# Editing a minibinder against a four helix bundle protein

The starting design is a helical minibinder of 90 residues that lays its fourth helix against the target, a four helix bundle protein from Chitinophagaceae.

Starting design: RILISLEKAASLKTPQEVLDYLSNGLDEVKANPGNFTEAEAKEAFENLPEAASAAVARFRAKGNPTEDEKKALSELEILAYVGMVFAEAY

Target: MTRNELQQRTKRFHVDIIKLCEDFPRNAAGFETAKQLIRSAGSVGANYRATARAKSNADFIYKIEIVLEEADESHYWLEVVKEAELMRGKELDRLTDEANHLTAIFAATDKTAKWNRNKS

The predicted pose of the binder on its target:
């Protein structure tokens, strides 16, 4: 696994979320939920990409924690979509699982970066 | 000594066996950092993402994973990304 591969994975997640939201109800619930979900999913990819230009270990940790928060928020909104029955289907299930996996990856990344900082 | 061997990881037959091997190696360095030279730790952290990534690719190429295998593969992906962060520190 490389930094570029994870950048592409998070970009794919963002694109797939945009496509998923095309199927949301055309009402206030669907519109507002889609807006929040697209924002958080986009923030995951954009902020992870920004970590490649981190100015320090502390800056890297700062950016990774944003990525982690936005991945977890994306997972939350996908759970809301499912529980509020805004839609259903295999793609919703797949993207919910992907958000959960991305959250786990970035949680481990944050913990590891902090361990690296503290061992010196 | 070699805490994480690419050859050993490649010889293991299941995703869970690879996960256990790599996790134990990582845990040993994290728990006992004074027991290893900087070179030994660096080699382990460089081998970790390569071994984990190769295992994911190998076992996904076989197809039809069980649910337990899917869980182990997900954990191996996490180790691959975690190893990337460790290796950058060295």
């Amino acid at each position: 696994m490389t930094r570029n591969e994870l950048q592409q994975r998070t970009k794919r997640f963002h694109v797939d979320i945009i496509k998923l939201c095309e199927d949301f109800p055309r009402n206030a619930a669907g519109f507002e939920t889609a807006k929040q979900l697209i924002r958080s999913a986009g923030s995951v990819g954009a902020n992870y990409r920004a970590t490649a230009r981190a100015k320090s270990n502390a800056d890297f940790i700062y950016k990774i924690e944003i990525v982690l928060e936005e991945a977890d928020e994306s997972h939350y909104w996908l759970e809301v979509v499912k529980e509020a029955e805004l839609m259903r289907g295999k793609e919703l299930d797949r993207l919910t699982d992907e958000a959960n996996h991305l959250t786990a990856i970035f949680a481990a990344t944050d913990k590891t970066a902090k361990w690296n900082r503290n061992k010196s | 000594r070699i805490l994480i061997s690419l050859e050993k990881a490649a010889s293991l037959k299941t995703p869970q066996e690879v996960l256990d091997y790599l996790s134990n190696g990582l845990d040993e360095v994290k728990a006992n950092p004074g027991n290893f030279t900087e070179a030994e730790a660096k080699e382990a952290f460089e081998n970790l993402p390569e071994a984990a990534s190769a295992a994911v690719a190998r076992f996904r190429a076989k197809g039809n994973p069980t649910e337990d295998e899917k869980k182990a593969l997900s954990e191996l992906e996490i180790l691959a990304y975690v190893g990337m962060v460790f290796a950058e520190a060295y």

Every structure and effect described here comes from computational prediction, not measurement.

Along binder helix 4, Ile78, Tyr81, Val82, Val85 and Phe86 cover a target surface running from Ile105 to Trp115. Binder Ala80, Tyr81 and Met84 gather around target Met1, while binder Glu77 and Glu88 form salt bridges with target Arg9 and Arg3. From helix 2, binder Lys30 reaches target Trp115.

Each round edits the baseline, meaning the best design so far.

## Round 1

What does P49H, in binder helix 3, do?

Result: It is predicted to weaken binding sharply. Binder Pro49 only grazes target Met1, and the histidine variant cannot be placed reliably, so the contacts do not explain the loss.

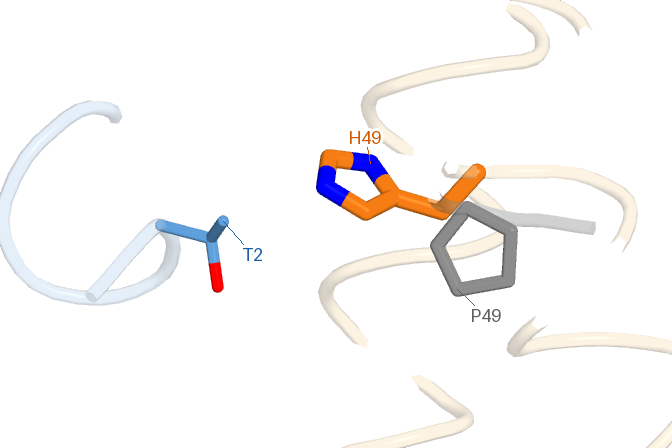
P49H near target Thr2, with the old side chain gray, the new one orange and the target's residues blue. These views use one predicted model apiece and draw its polar contacts as dashes; a bond that most other predictions lack is treated as absent in the text.

## Round 2

How does A52G, also in helix 3, fare?

Result: The modelled interface is essentially unchanged, and the baseline stays. Neither alanine nor glycine holds a lasting contact with the target here. Elsewhere, binder Ile78 picks up target His101 without evident benefit.

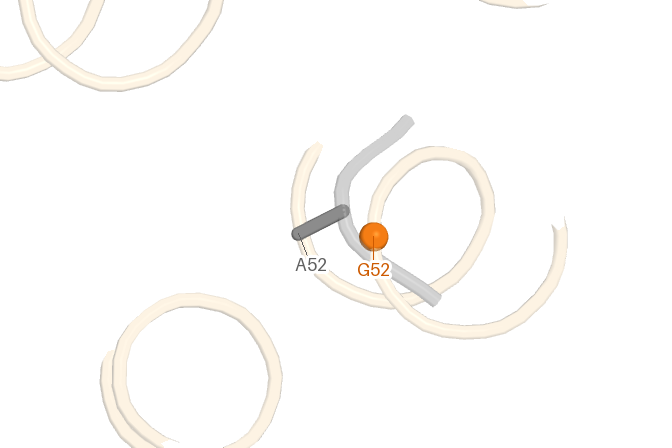
A52G, with no target residue close enough to draw.

## Round 3

What follows from M84Q and E88W in helix 4, with Y90L at the binder's tail?

Result: The trio is expected to reduce affinity greatly. In the baseline, binder Met84 rests on target Met1 and Thr2, Glu88 pairs with target Arg3, and Tyr90 meets target Lys119. The variant has no dependable pose. Losing the charge pair may contribute, but no edit can be singled out.

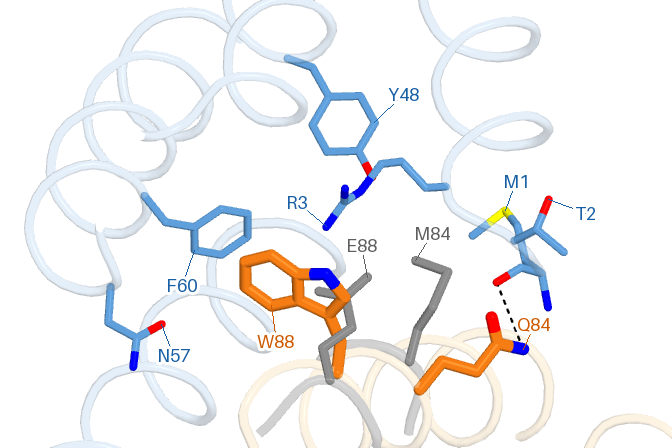
E88W and M84Q amid target Met1, Thr2, Arg3, Tyr48, Asn57 and Phe60.

## Round 4

What is the effect of A89Q, at the end of helix 4?

Result: The modelled interface deteriorates. Binder Ala89 sits against target Asn116. With the longer, polar glutamine the binder's placement becomes uncertain, leaving the cause unclear.

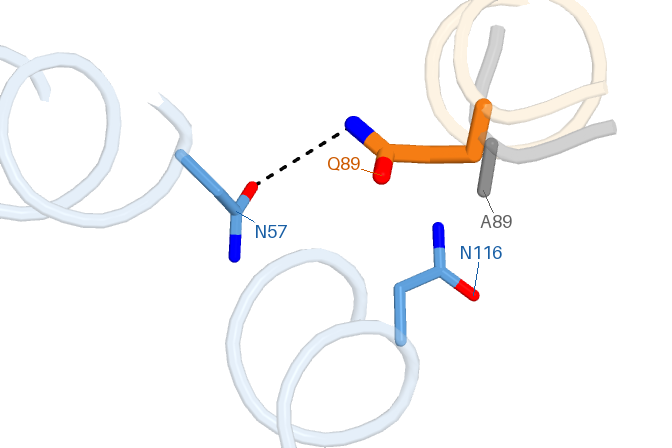
A89Q beside target Asn57 and Asn116.

## Round 5

How do K30L in helix 2, V56I in helix 3 and Y90F at the tail act together?

Result: Binding is predicted to weaken severely. Beforehand, binder Lys30 lies on target Trp115 and Tyr90 on target Lys119, while binder Val56 has no regular partner. The edits remove a charge and a hydroxyl and add bulk to helix 3, but no trustworthy pose shows which matters.

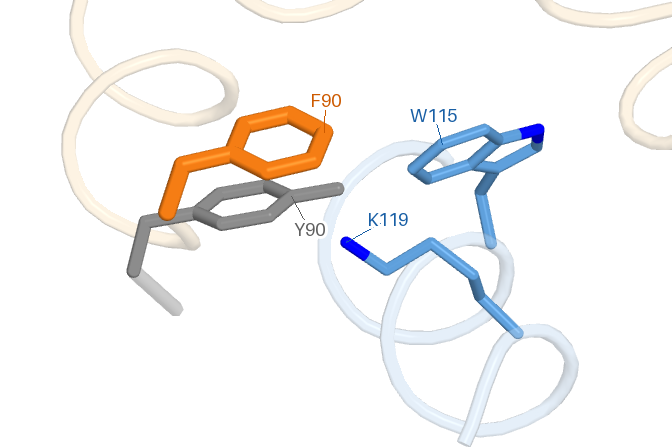
Y90F with target Trp115 and Lys119.

## Round 6

What happens when helix 4 takes V85F, F86I and A89L?

Result: The combination is expected to enhance affinity, and all three edits enter the baseline. Binder Val85 touches target Thr112 and Ala113 and has a backbone hydrogen bond to Asn116. Its replacement, Phe85, instead reaches target Arg3, Leu6, Tyr48, Phe60 and Thr109. Binder Ile86 keeps target Thr112 and trades Trp115 for Ala113, while position 89 moves from target Asn116 to Asn57.

Hydrogen bonds also appear from the backbone of binder Lys30 to target Trp115, and from binder Tyr90 to target Asn116. An aromatic ring plausibly suits the largely hydrophobic patch around target Tyr48 and Phe60, though the credit belongs to the set.

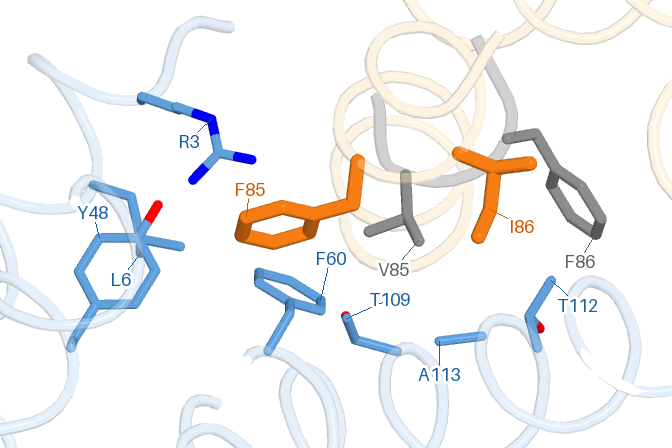
V85F and F86I among target Arg3, Leu6, Tyr48, Phe60, Thr109, Thr112 and Ala113.

## Round 7

V29L adds one carbon to a side chain in helix 2. What comes of it?

Result: The modelled interface improves greatly, and the edit is carried forward. Binder Val29 scarcely reaches target Trp115, whereas Leu29 settles against it. Binder Pro33 joins it there, and binder Lys30 now touches and hydrogen bonds to target Thr112. Leucine's extra reach probably seats helix 2 more snugly on the broad indole ring.

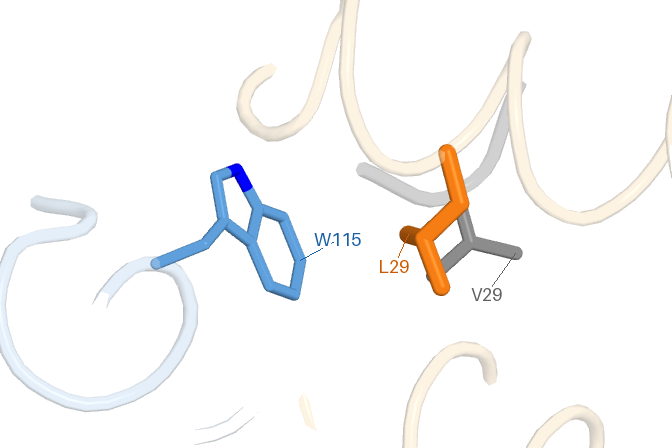
V29L beside target Trp115.

## Round 8

Where do S74H and I78V in helix 4, plus Y90F, leave the design?

Result: They are predicted to weaken binding substantially. Binder His74 replaces serine's hydrogen bond to target His101 with simple contact, and Val78 loses that histidine while keeping target Ala104 and Ile105. Binder Phe90, lacking a hydroxyl, gives up the bond to target Asn116 and merely brushes Lys119.

Binder Leu29 and Lys30 also release target Trp115 and Thr112, respectively, and new contacts from binder Met84 and Phe85 do not compensate. This round alone cannot apportion the loss.

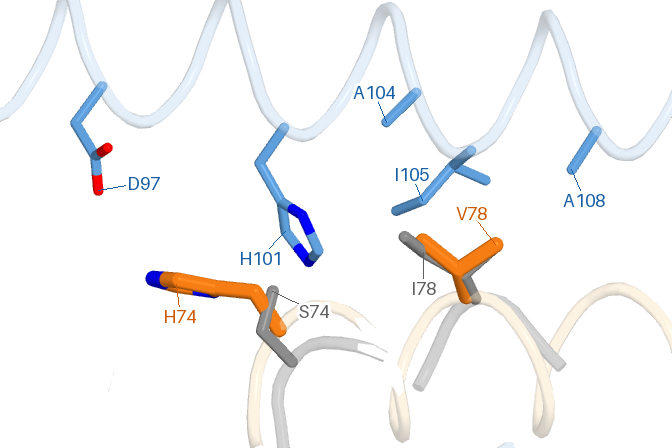
I78V and S74H facing target Asp97, His101, Ala104, Ile105 and Ala108.

## Round 9

L89A returns the end of helix 4 to its starting residue. What is the effect?

Result: This is expected to reduce affinity markedly. Binder Leu89 nestles against target Asn57, Phe60 and Ala113, with a backbone hydrogen bond to Asn57, whereas alanine only skims target Asn116. Binder Leu29 again loses target Trp115, and Lys30 loses target Thr112. In this baseline, a longer side chain seems to steady the interface well beyond its own neighbours.

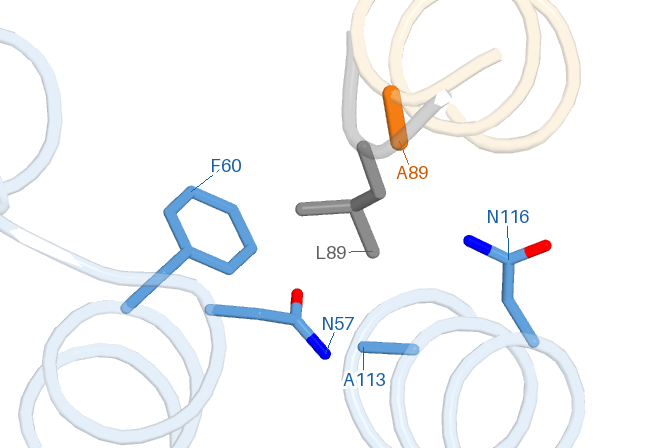
L89A with target Asn57, Phe60, Ala113 and Asn116.

## Round 10

How does the design respond to K30M in helix 2?

Result: The modelled interface deteriorates sharply. Methionine preserves lysine's contacts with target Thr112 and Trp115 and the backbone bond to Trp115, but not the hydrogen bond to Thr112. Binder Pro33 also leaves target Lys119, Ile86 leaves target Asn116, and Glu77 loses its bond to target His101. Lysine's charged tip may help position the binder in a way that a similar length alone cannot.

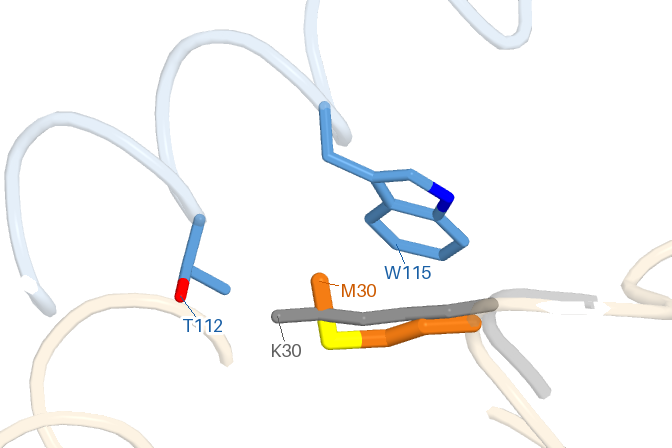
K30M next to target Thr112 and Trp115.

## Round 11

What do Y81Q, E88R and L89D, all in helix 4, do together?

Result: Binding is predicted to weaken greatly, and no reliable pose emerges. The edits remove the tyrosine ring from target Met1, Leu6 and Ile105, put a positive charge where glutamate pairs with target Arg3, and swap the leucine beside target Phe60 for an acid. Any of these could be costly.

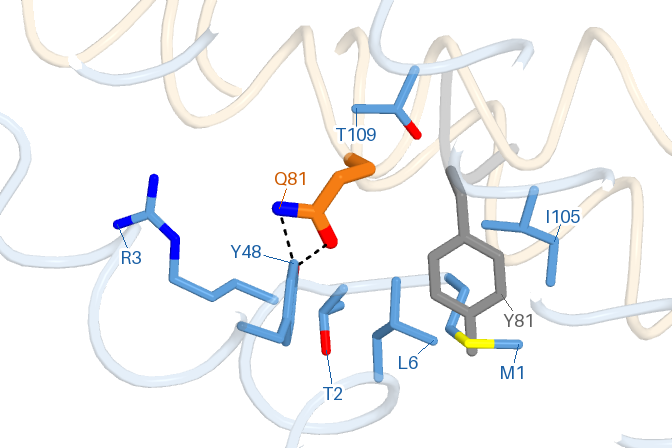
Y81Q among target residues including Met1, Leu6, Tyr48 and Ile105.

## Round 12

What does P49H, in helix 3, do on the present baseline?

Result: It is predicted to strengthen binding and is retained. Binder Pro49 has no persistent contact, while His49 hydrogen bonds to the backbone of target Met1. Binder Ser53 gives up its own bond to that backbone, and Pro33 leaves target Trp115. Given round 1, histidine's value apparently depends on how the intervening edits seat the binder.

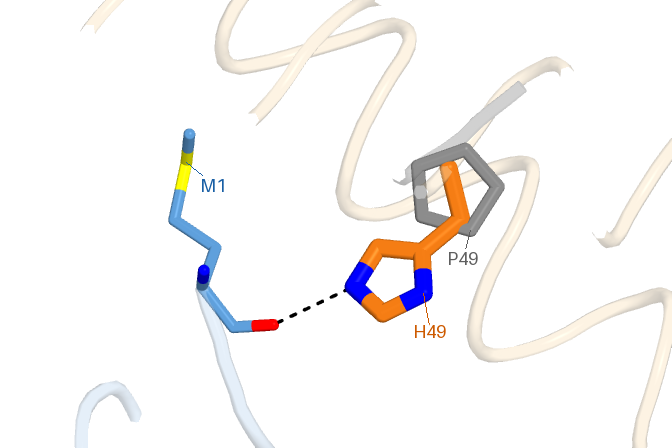
P49H beside target Met1.

## Round 13

How does S74H, in helix 4, behave alone?

Result: Expected affinity holds about level, so the baseline stands. Histidine leans on target His101 where serine hydrogen bonds to it. Binder Glu77 loses its bond to that residue, and Ile78 its contact. The bond from binder Lys30 to target Thr112 goes too, suggesting that its loss alone does not explain round 10.

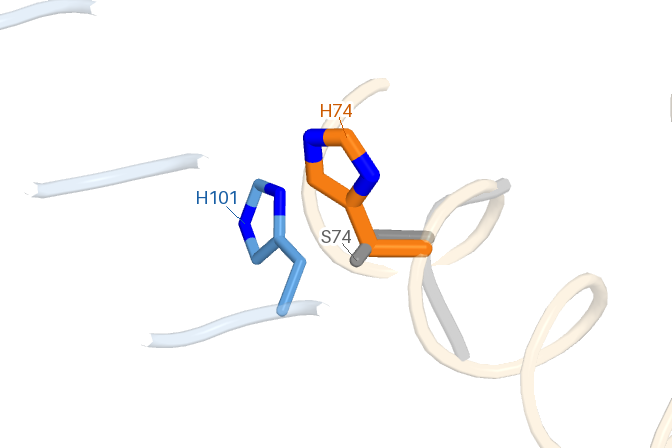
S74H opposite target His101.

## Round 14

And what of S74N at the same position?

Result: Predicted binding is about the same, and serine stays. Asparagine also trades the hydrogen bond to target His101 for simple contact, so that bond appears dispensable.

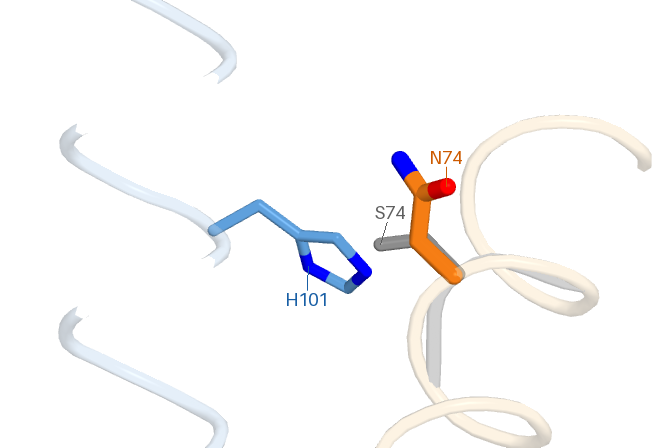
S74N opposite target His101.

## Round 15

What happens with L89Q at the end of helix 4?

Result: The modelled interface holds steady, and leucine remains. Glutamine keeps the contacts with target Asn57 and Ala113 and the backbone bond to Asn57. It loses target Phe60 but hydrogen bonds to Asn116, perhaps an even exchange. Since glutamine fares worse than alanine in round 4, its fit seems to depend on the surrounding residues.

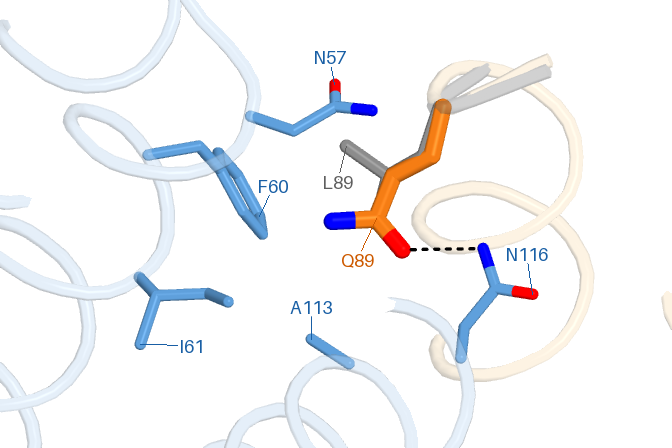
L89Q among target Asn57, Phe60, Ile61, Ala113 and Asn116.

## Round 16

What is the effect of E46D in helix 3, with E75K and I78V in helix 4?

Result: Affinity is expected to stay much the same, and the edits are not kept. Binder positions 46 and 75 have no stable target partner before or after, which may be why even a charge reversal is tolerated. Binder Val78 loses target His101 but still covers Ala104 and Ile105.

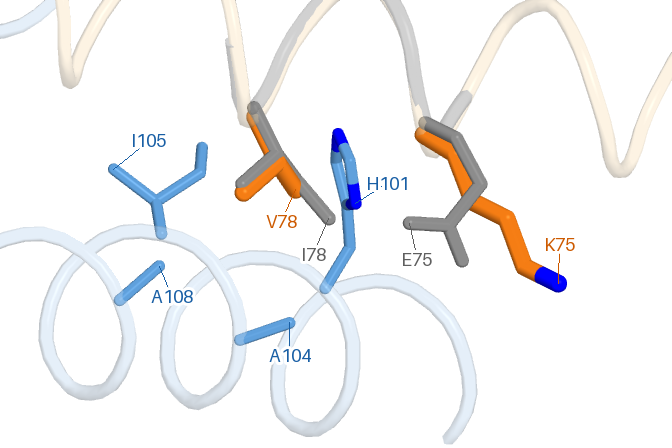
I78V and E75K with target His101, Ala104, Ile105 and Ala108.

## Round 17

How does I78V fare by itself?

Result: Predicted binding is essentially unchanged, and isoleucine stays. The shorter valine again keeps target Ala104 and Ile105 without reaching His101. With S74H also neutral alone, the loss in round 8 points to Y90F or to an interaction among the edits.

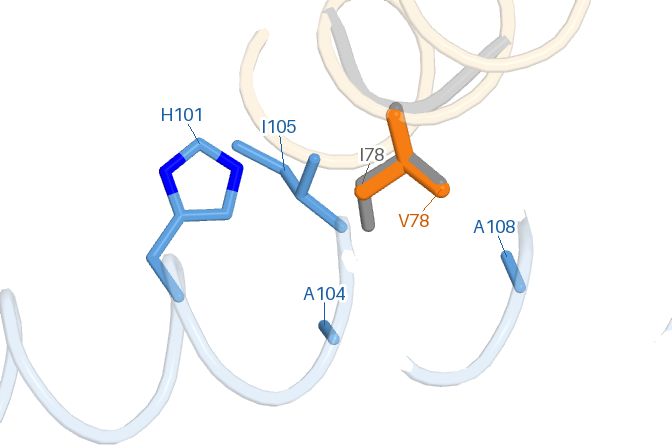
I78V facing target His101, Ala104, Ile105 and Ala108.

## What this target wants from a binder

The best design in the series is the baseline from round 12, carrying V29L, P49H, V85F, F86I and A89L. Its interface is confidently modelled, and it is predicted to bind far more strongly than the start.

Final design: RILISLEKAASLKTPQEVLDYLSNGLDELKANPGNFTEAEAKEAFENLHEAASAAVARFRAKGNPTEDEKKALSELEILAYVGMFIAELY

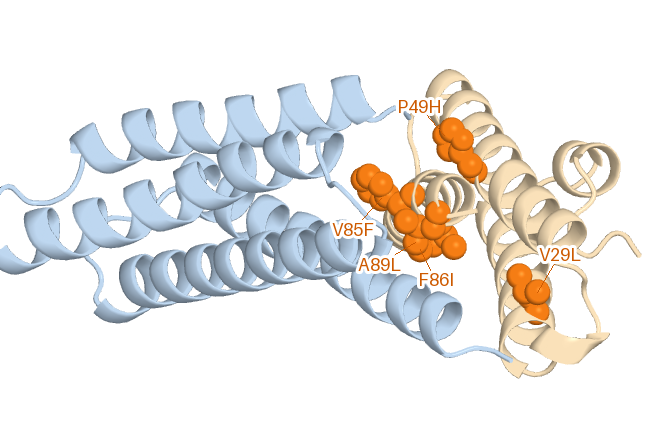
The whole final complex, with the target pale blue, the binder pale orange and side chains that differ from the start as orange spheres.

The predictions favor a hydrophobic face on binder helix 4: aromatic Tyr81 against target Met1, Leu6 and Ile105, aromatic Phe85 against target Tyr48 and Phe60, and aliphatic Val82 and Ile86 around target Thr112. In that setting, binder position 89 prefers leucine or glutamine, long enough to reach target Asn57 and Ala113. Binder Glu77 and Glu88 supply acids for target Arg9 and Arg3.

Beyond that helix, they favor binder Leu29 and Lys30 on target Trp115 and, with the other retained edits in place, binder His49 at the backbone of target Met1. Binder positions 74 and 78 tolerate the single edits tried.

The predictions disfavor alanine at binder position 89 in this arrangement, and methionine in place of Lys30. Replacing binder Tyr81, Met84, Glu88 or Tyr90 also looks risky, though that evidence comes only from combined edits.